The site on this Eubacteriales phosphatase posed a problem of mixed chemistry. An exposed strand edge offered backbone hydrogen bonds, and around it lay greasy and aromatic side chains interspersed with charged ones, all competing with water for a partner. Nothing here rests on binding measurements: every structure and every effect was predicted.

The target sequence: MIIYAKGDITKFDVDAIVNAANGFGYMGGKRCVTELHRGVAESIQFASKGAVEQLARAKCKTQPFFSYAPGDVFVTDAPNLVCRKVIHAVTMRSPGSKAKISNIIKLIPKIIATAEHLNIESVAVPLLGCGTGRLDTKVVQELLADNLISDKVTFYIVVSL

The starting design, a 63-residue minibinder: MKRPAVVITLDPDPETPDLEAVERLDRRLEELSPETRRKVEEAIEEIRRRFGGRARIELAFRD

Computed backbone of the complex, before any changes:
Amino acid sequence: MIIYAKGDITKFDVDAIVNAANGFGYMGGKRCVTELHRGVAESIQFASKGAVEQLARAKCKTQPFFSYAPGDVFVTDAPNLVCRKVIHAVTMRSPGSKAKISNIIKLIPKIIATAEHLNIESVAVPLLGCGTGRLDTKVVQELLADNLISDKVTFYIVVSL
Amino acid sequence: MKRPAVVITLDPDPETPDLEAVERLDRRLEELSPETRRKVEEAIEEIRRRFGGRARIELAFRD
């Protein structure tokens, strides 16, 4: 069953939310802690009072070239959020780069596998790559709806109005 | 082609309860096959358990 959701992804009381991440774990820095900005990463930065970015950047620094590649997934705790974990789906290496649909296709099975491995039962997933990544929202929405399928995990596809 | 999707709005505007949404949902559920209705009702039950009154629930069709 496909579930679309509207609302602030950071307020979903689910086991995990998915971040539209870059490879360096940047989520807007101090400016996005004091001011709410549009964007999934920026909303998480604001709601978490900067704590999720600190964890994400620490994870990224353990990687070759201090970054994850597009199509990679990594996990952090979710300090100051109502969810338990943040699944960081890397849509682009550098902040502000355009995303590629091929990387969204690679991310989907990794998001599913990650949630199942962690025994997560509910995940809110945004329209990956559609913000600063500039992908077509309808294309990504249908891609997620057709492919985010699990016997164990309920997915909420978070869409804007 | 009718492909059902459940649509939730979390923390909707604090206006009066949207009884029209409930009535629309009931009408659309009646249009479904028994098998599809059962799956949609299971999803709605889980949503109500998880989000309670925070979620306004609607049924939509893709395409």
């Amino acid at each position: 069953m496909i579930i679309y959701a509207k609302g602030d992804i950071t307020k979903f009381d689910v086991d995990a939310i998915v971040n539209a991440a870059n490879g360096f774990g940047y989520m807007g820095g101090k400016r996005c802690v004091t001011e709410l900005h549009r964007g999934v990463a920026e909303s998480i930065q604001f709601a978490s009072k900067g704590a999720v970015e600190q964890l994400a950047r620490a994870k990224c620094k353990t990687q070759p070239f201090f970054s994850y590649a597009p199509g990679d997934v990594f996990v952090t705790d979710a300090p100051n959020l109502v969810c338990r974990k943040v699944i960081h789906a890397v849509t682009m290496r550098s902040p502000g780069s355009k995303a590629k649909i091929s990387n969204i296709i690679k991310l989907i099975p990794k998001i599913i596998a990650t949630a199942e491995h962690l025994n997560i039962e509910s995940v809110a997933v945004p329209l990956l790559g559609c913000g600063t990544g500039r992908l077509d929202t309808k294309v990504v929405q249908e891609l997620l709806a057709d492919n985010l399928i699990s016997d164990k995990v309920t997915f909420y596809i978070v869409v804007s109005l | 082609m009718k492909r059902p999707a459940v649509v939730i709005t979390l923390d909707p505007d604090p206006e009066t309860p949207d009884l029209e949404a409930v009535e629309r949902l009931d009408r659309r559920l009646e249009e479904l096959s028994p098998e599809t209705r059962r799956k949609v009702e299971e999803a709605i039950e889980e949503i109500r358990r998880r989000f309670g009154g925070r979620a306004r629930i609607e049924l939509a069709f893709r395409d």

The binder's first strand paired with the target backbone at I2, Y4 and K6. Its second helix lay across target M1, I3, F12, V14 and Y156, while binder R3 and R62 reached acidic residues on a target helix. Each variant was built on the running best, initially this design, and compared with it. All mutations were in the binder.

## Variant 1: F51I

On this prediction, F51I would make binding much weaker. In the binder's second helix, F51 had rested against target F12, V14 and Y156, whereas isoleucine only grazed F12 and D13. Binder R54 also lost its hydrogen bond to the target K11 backbone. A shorter, branched side chain probably could not span the patch as a flat ring did.

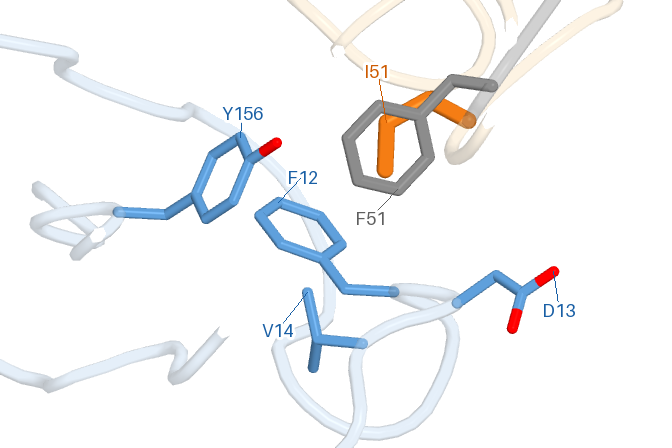
F51I beside target F12, D13, V14 and Y156, with the old side chain gray, the new one orange and target residues blue. Only one of the repeated predictions is pictured each time, with dashes for its possible hydrogen bonds; the discussion ignores those that don't recur across predictions.

## Variant 2: R3M, I8K, I47V

R3M, I8K and I47V made the binder bind far worse in the model. No reliable bound arrangement emerged. On the first strand, R3 had formed a salt bridge with target D146, and I8 had touched target A5 and Y156; in the second helix, I47 had met target I3. Putting lysine's charge against a greasy surface may have been costly, but the mutations could not be separated.

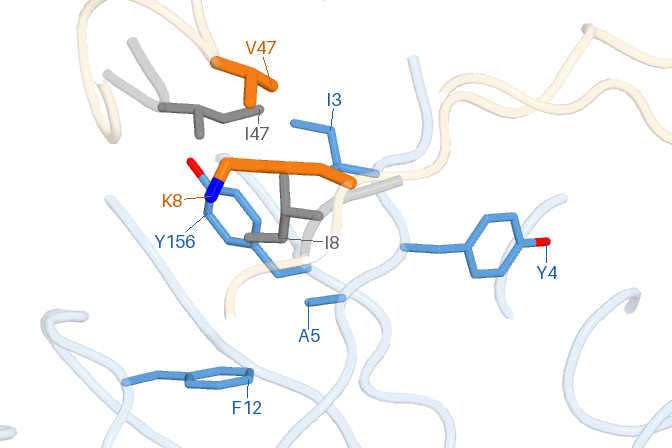
I8K and I47V near target I3, Y4, A5, F12 and Y156.

## Variant 3: R62K

R62K seemed to diminish predicted affinity. From the binder's second strand, arginine had leaned on target I2 and Y4 and formed salt bridges with E142 and D146. Lysine kept only the Y4 contact. The charge was unchanged, so arginine's reach and broad guanidinium group probably mattered.

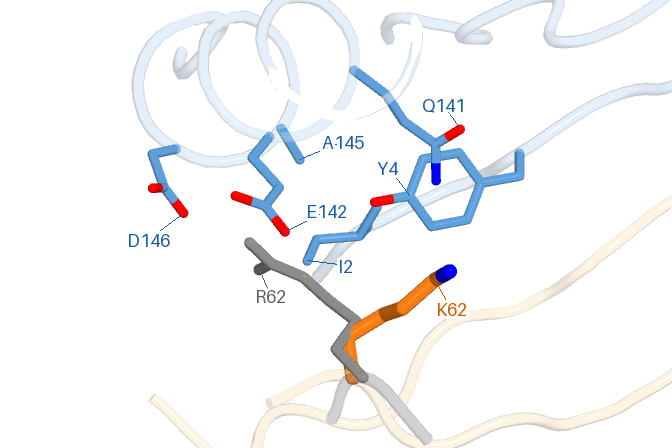
R62K with target I2, Y4, E142 and D146.

## Variant 4: V6T, E46S, F51M

Here V6T, E46S and F51M lowered computed binding. The binder shifted, and T6 lost valine's contact with target M1 and its backbone pairing with I2 and Y4. In the second helix, S46 gave up a faint touch on target Y156, while M51 kept target F12 and Y156 but missed V14. Binder R3 lost its salt bridge too. A more polar strand or the missing ring could each have contributed.

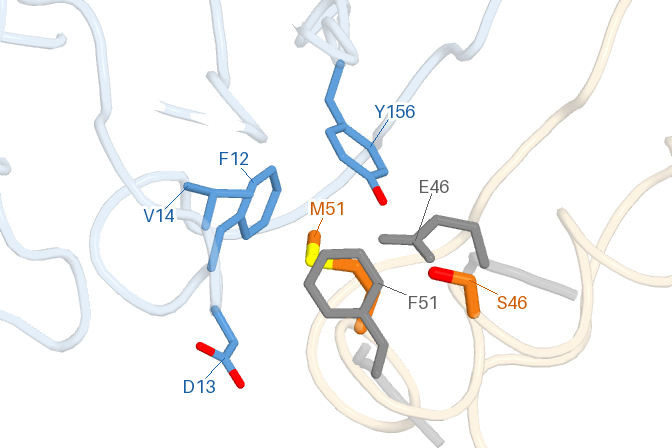
F51M and E46S near target F12, D13, V14 and Y156.

## Variant 5: I8L, D11E, R54K

Predicted binding after I8L, D11E and R54K remained comparable. Leucine preserved the strand pairing and the contacts with target A5 and Y156, and added F12. In the binder's loops, E11 and K54 no longer reached target K11. Either those contacts mattered little, or extra packing offset their loss.

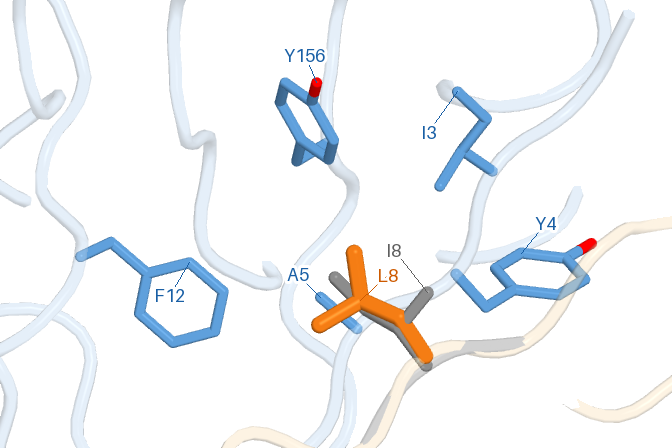
I8L among target I3, Y4, A5, F12 and Y156.

## Variant 6: E46R, F51L, R54M

According to the prediction, E46R, F51L and R54M would make binding much weaker. L51 met target D13 instead of F12, V14 and Y156. R46 only brushed target T154, and M54 lost the hydrogen bond to target K11. A new salt bridge from binder R50 to target D15 did not compensate. The ring's removal was the likeliest cause, given variant 1.

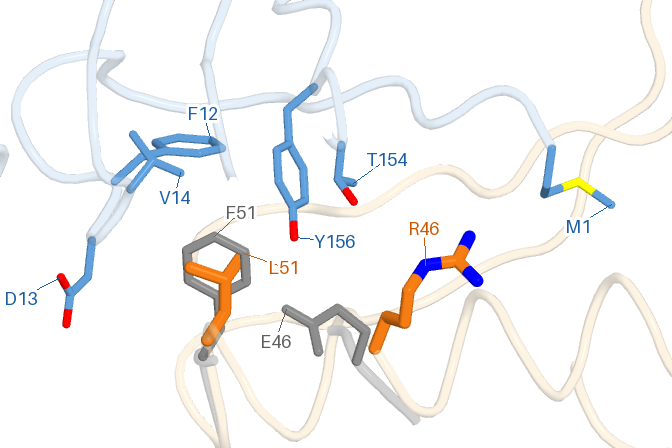
F51L and E46R with target F12, D13, V14, T154 and Y156.

## Variant 7: I8M

I8M made the binder bind better in the model, and this became the running best. Methionine retained isoleucine's backbone bonds to target Y4 and K6 and its packing on A5 and Y156. The additions came elsewhere: binder R3 paired with target E142, T9 touched target K6, and A43 met target I3. The binder may have settled differently, though the contacts at position 8 did not explain the gain.

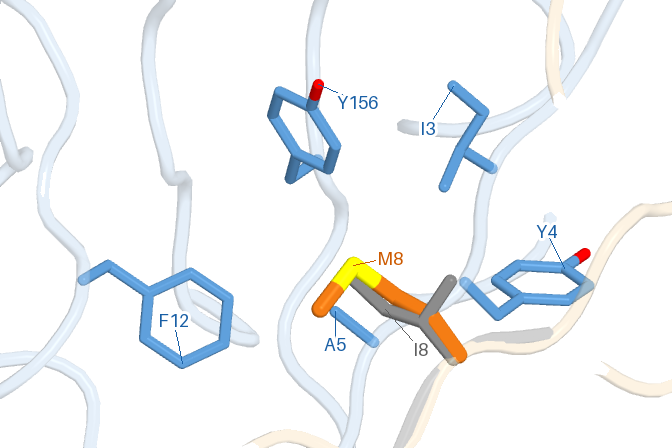
I8M among target I3, Y4, A5, F12 and Y156.

## Variant 8: M8V, E30A, E46R

M8V, E30A and E46R seemed to leave predicted affinity intact. The shorter valine kept the strand pairing and target A5 but lost Y156. Meanwhile R46 gained a hydrogen bond to target T154, possibly balancing that loss. Position 30, in the first helix, stayed off the interface.

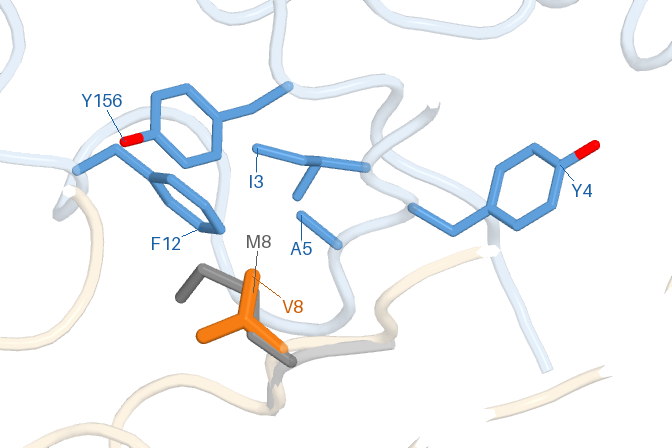
M8V beside target I3, Y4, A5, F12 and Y156.

## Variant 9: L10F

Here L10F lowered computed binding. At the end of the first strand, phenylalanine kept leucine's backbone bond to target K6 and its packing on K11 and F12. However, binder F51 lost target F12, R50 lost target Y156, and R54 traded the target K11 backbone for a salt bridge with D13. In this setting, the larger ring may have displaced its neighbours.

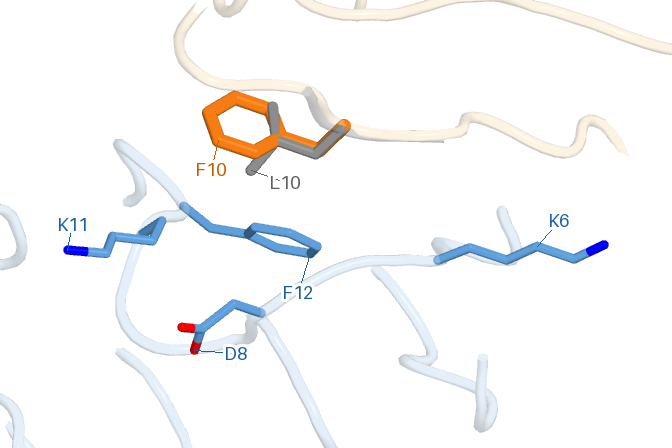
L10F near target K6, D8, K11 and F12.

## Variant 10: V6I

Modelled binding after V6I stayed about the same. Isoleucine, branched like valine and well suited to a strand, kept the backbone pairing and target M1 while also reaching target I3. Binder A43 lost I3 and R3 lost target E142, so the changes may have cancelled.

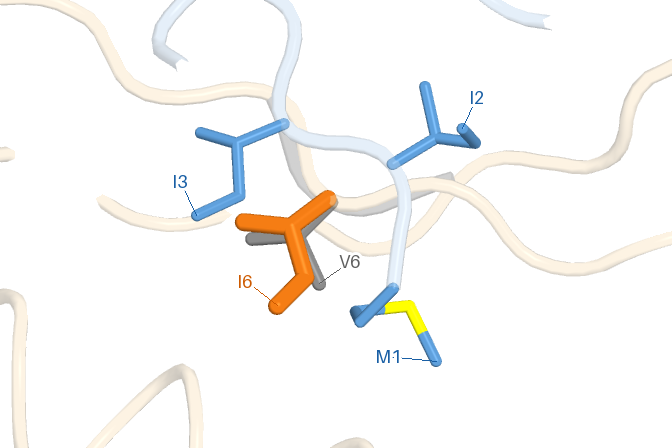
V6I against target M1, I2 and I3.

## Variant 11: A5V

On this prediction, A5V would make binding no different. This first-strand position lay against target I2 and Y4 with either side chain. The extra bulk found no new partner, while binder R3 lost target E142 and R62 came off target Y4.

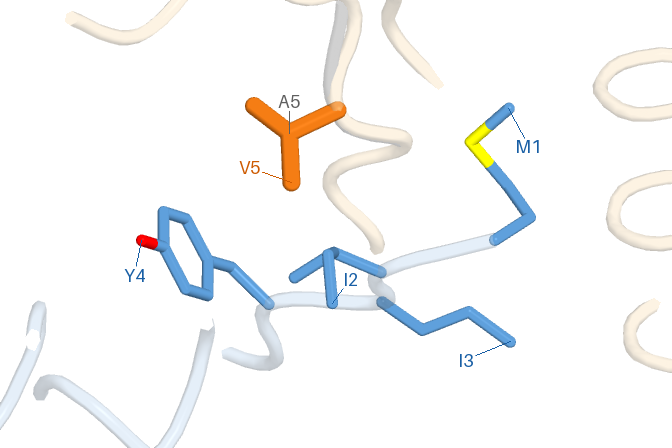
A5V beside target M1, I2, I3 and Y4.

## Variant 12: V6I, M8L, R28K

With V6I, M8L and R28K, the binder was expected to bind no differently. I6 again reached target I3, and L8 reproduced methionine's contacts, but the neighbouring contacts gained in variant 7 disappeared. Position 28, in the first helix, had no lasting contact before or after.

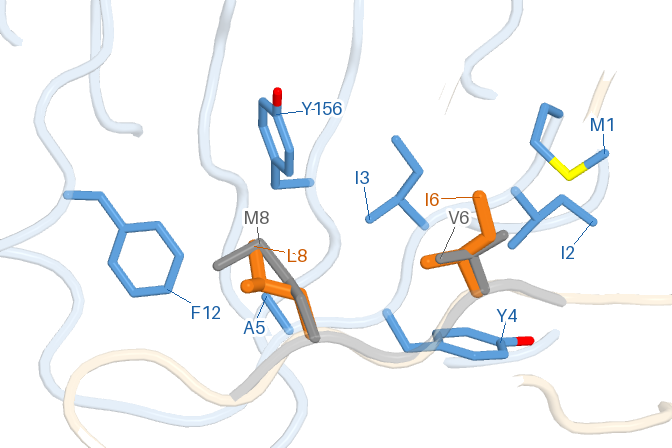
M8L and V6I with target M1, I3, Y4, A5 and Y156.

## Variant 13: A5V, V6I, V22N

A5V, V6I and V22N seemed to enhance predicted affinity, and all were carried into the new running best. V5 stayed on target I2 and Y4, I6 added target I3, and position 22, in the first helix, remained clear of the target. Some contacts elsewhere vanished, including binder R50 with target Y156. Neither strand mutation had helped alone, so their combination or an indirect effect of N22 may have been responsible; the contacts did not settle it.

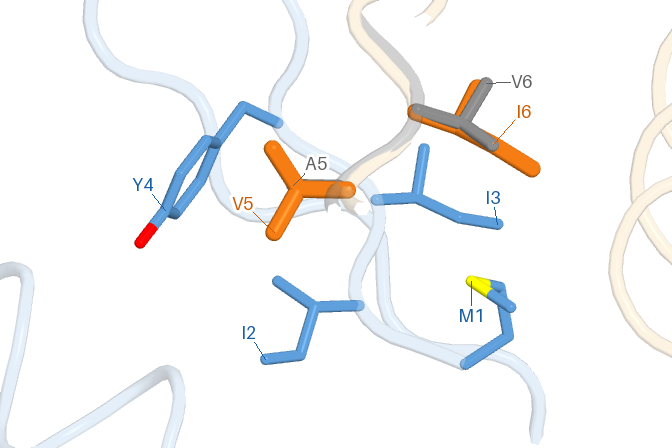
V6I and A5V along target M1, I2, I3 and Y4.

## Variant 14: M8L

Here M8L kept computed binding steady, and methionine stayed. Leucine missed target I3, which M8 now touched, but held the backbone bonds and target A5 and Y156. This position apparently tolerated more than one hydrophobic shape.

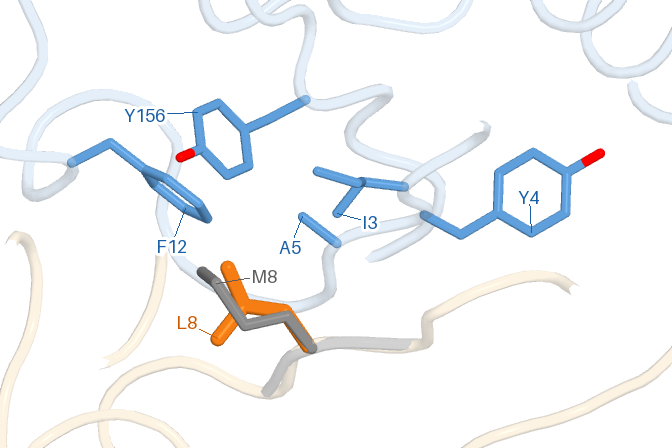
M8L among target I3, Y4, A5, F12 and Y156.

## Variant 15: V7A, L10K, F51I

Predicted binding after V7A, L10K and F51I deteriorated sharply. On the first strand, A7 merely skimmed target Y4 and lost valine's light touch on K6, while K10 retained leucine's contacts. I51 kept target F12 but lost V14 and Y156, and binder M8 also left Y156. F51I had been very damaging alone, making it the leading suspect.

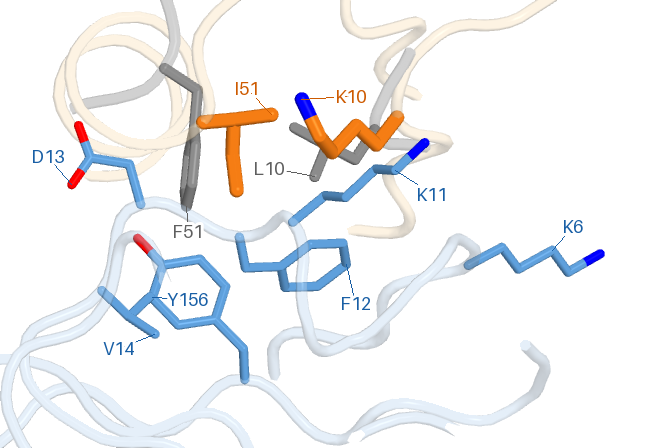
L10K and F51I with target K6, K11, F12, V14 and Y156.

## Variant 16: L10F, P14A, V40A

The model had L10F, P14A and V40A making the binder bind better, and this became the running best. F10 kept leucine's contacts, loop position 14 stayed off the target, and the smaller A40 in the second helix nearly let go of target M1. Binder V7, P12 and A43 gained packing on target K6, K11 and I3 respectively, although F51 lost target F12 and R54 lost target K11.

L10F had hurt on its own in an earlier background. Removing a rigid proline or trimming the helix may have helped accommodate the ring, but no single mutation could take the credit.

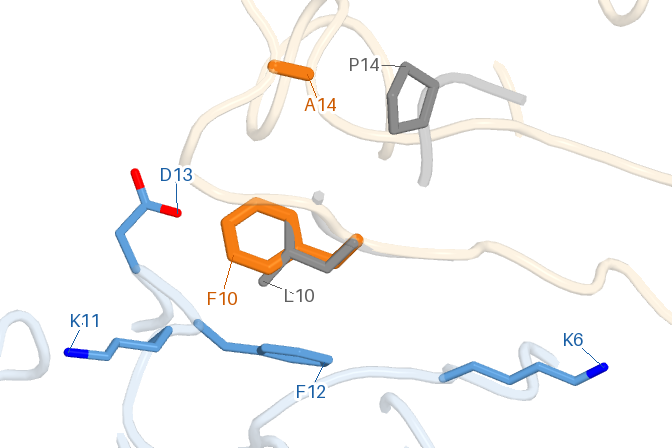
L10F and P14A near target K6, K11, F12 and D13.

## Variant 17: K39R

K39R seemed to leave predicted affinity unchanged. Both side chains only grazed target M1 from the second helix, and arginine found no acidic partner on the target.

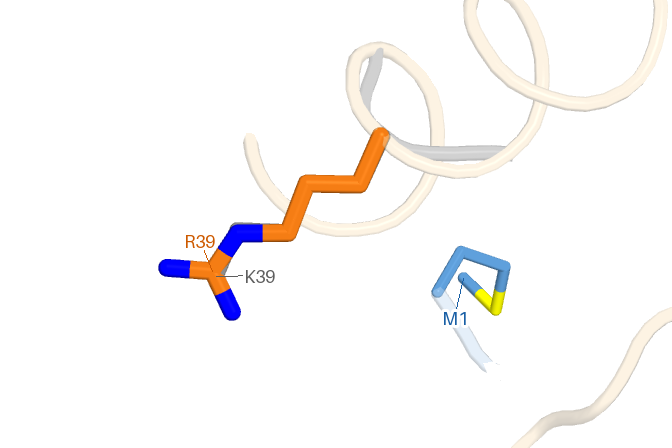
K39R beside target M1.

## What this target wants

The overall best was variant 16, carrying A5V, V6I, I8M, L10F, P14A, V22N and V40A. It was predicted to bind far better than the start, with a confidently modelled interface.

Its sequence: MKRPVIVMTFDPDAETPDLEANERLDRRLEELSPETRRKAEEAIEEIRRRFGGRARIELAFRD

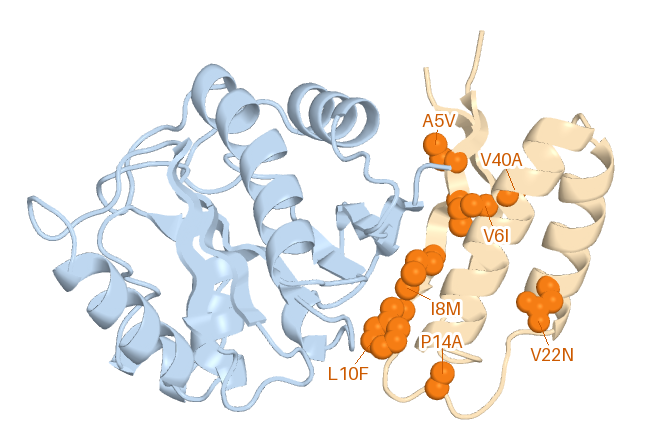
The final complex, with the target pale blue, the binder pale orange and side chains differing from the start as orange spheres.

The predictions favored a binder strand paired with target I2, Y4 and K6, with hydrophobic side chains at binder positions 5, 6 and 8. Methionine served at 8, though leucine did about as well, and phenylalanine at 10 depended on its surroundings. From the second helix, binder A43 and I47 covered target I3, and R50 hydrogen-bonded to target S122 and the D13 backbone.

The clearest preferences were phenylalanine at binder position 51, against target V14 and Y156, and arginine at 62, facing target E142 and D146, with binder R3 also reaching D146. The predictions argued against aliphatic replacements at 51 and lysine at 62. More tentatively, since those mutations never came alone, they discouraged polar or charged side chains at binder positions 6, 8 and 10.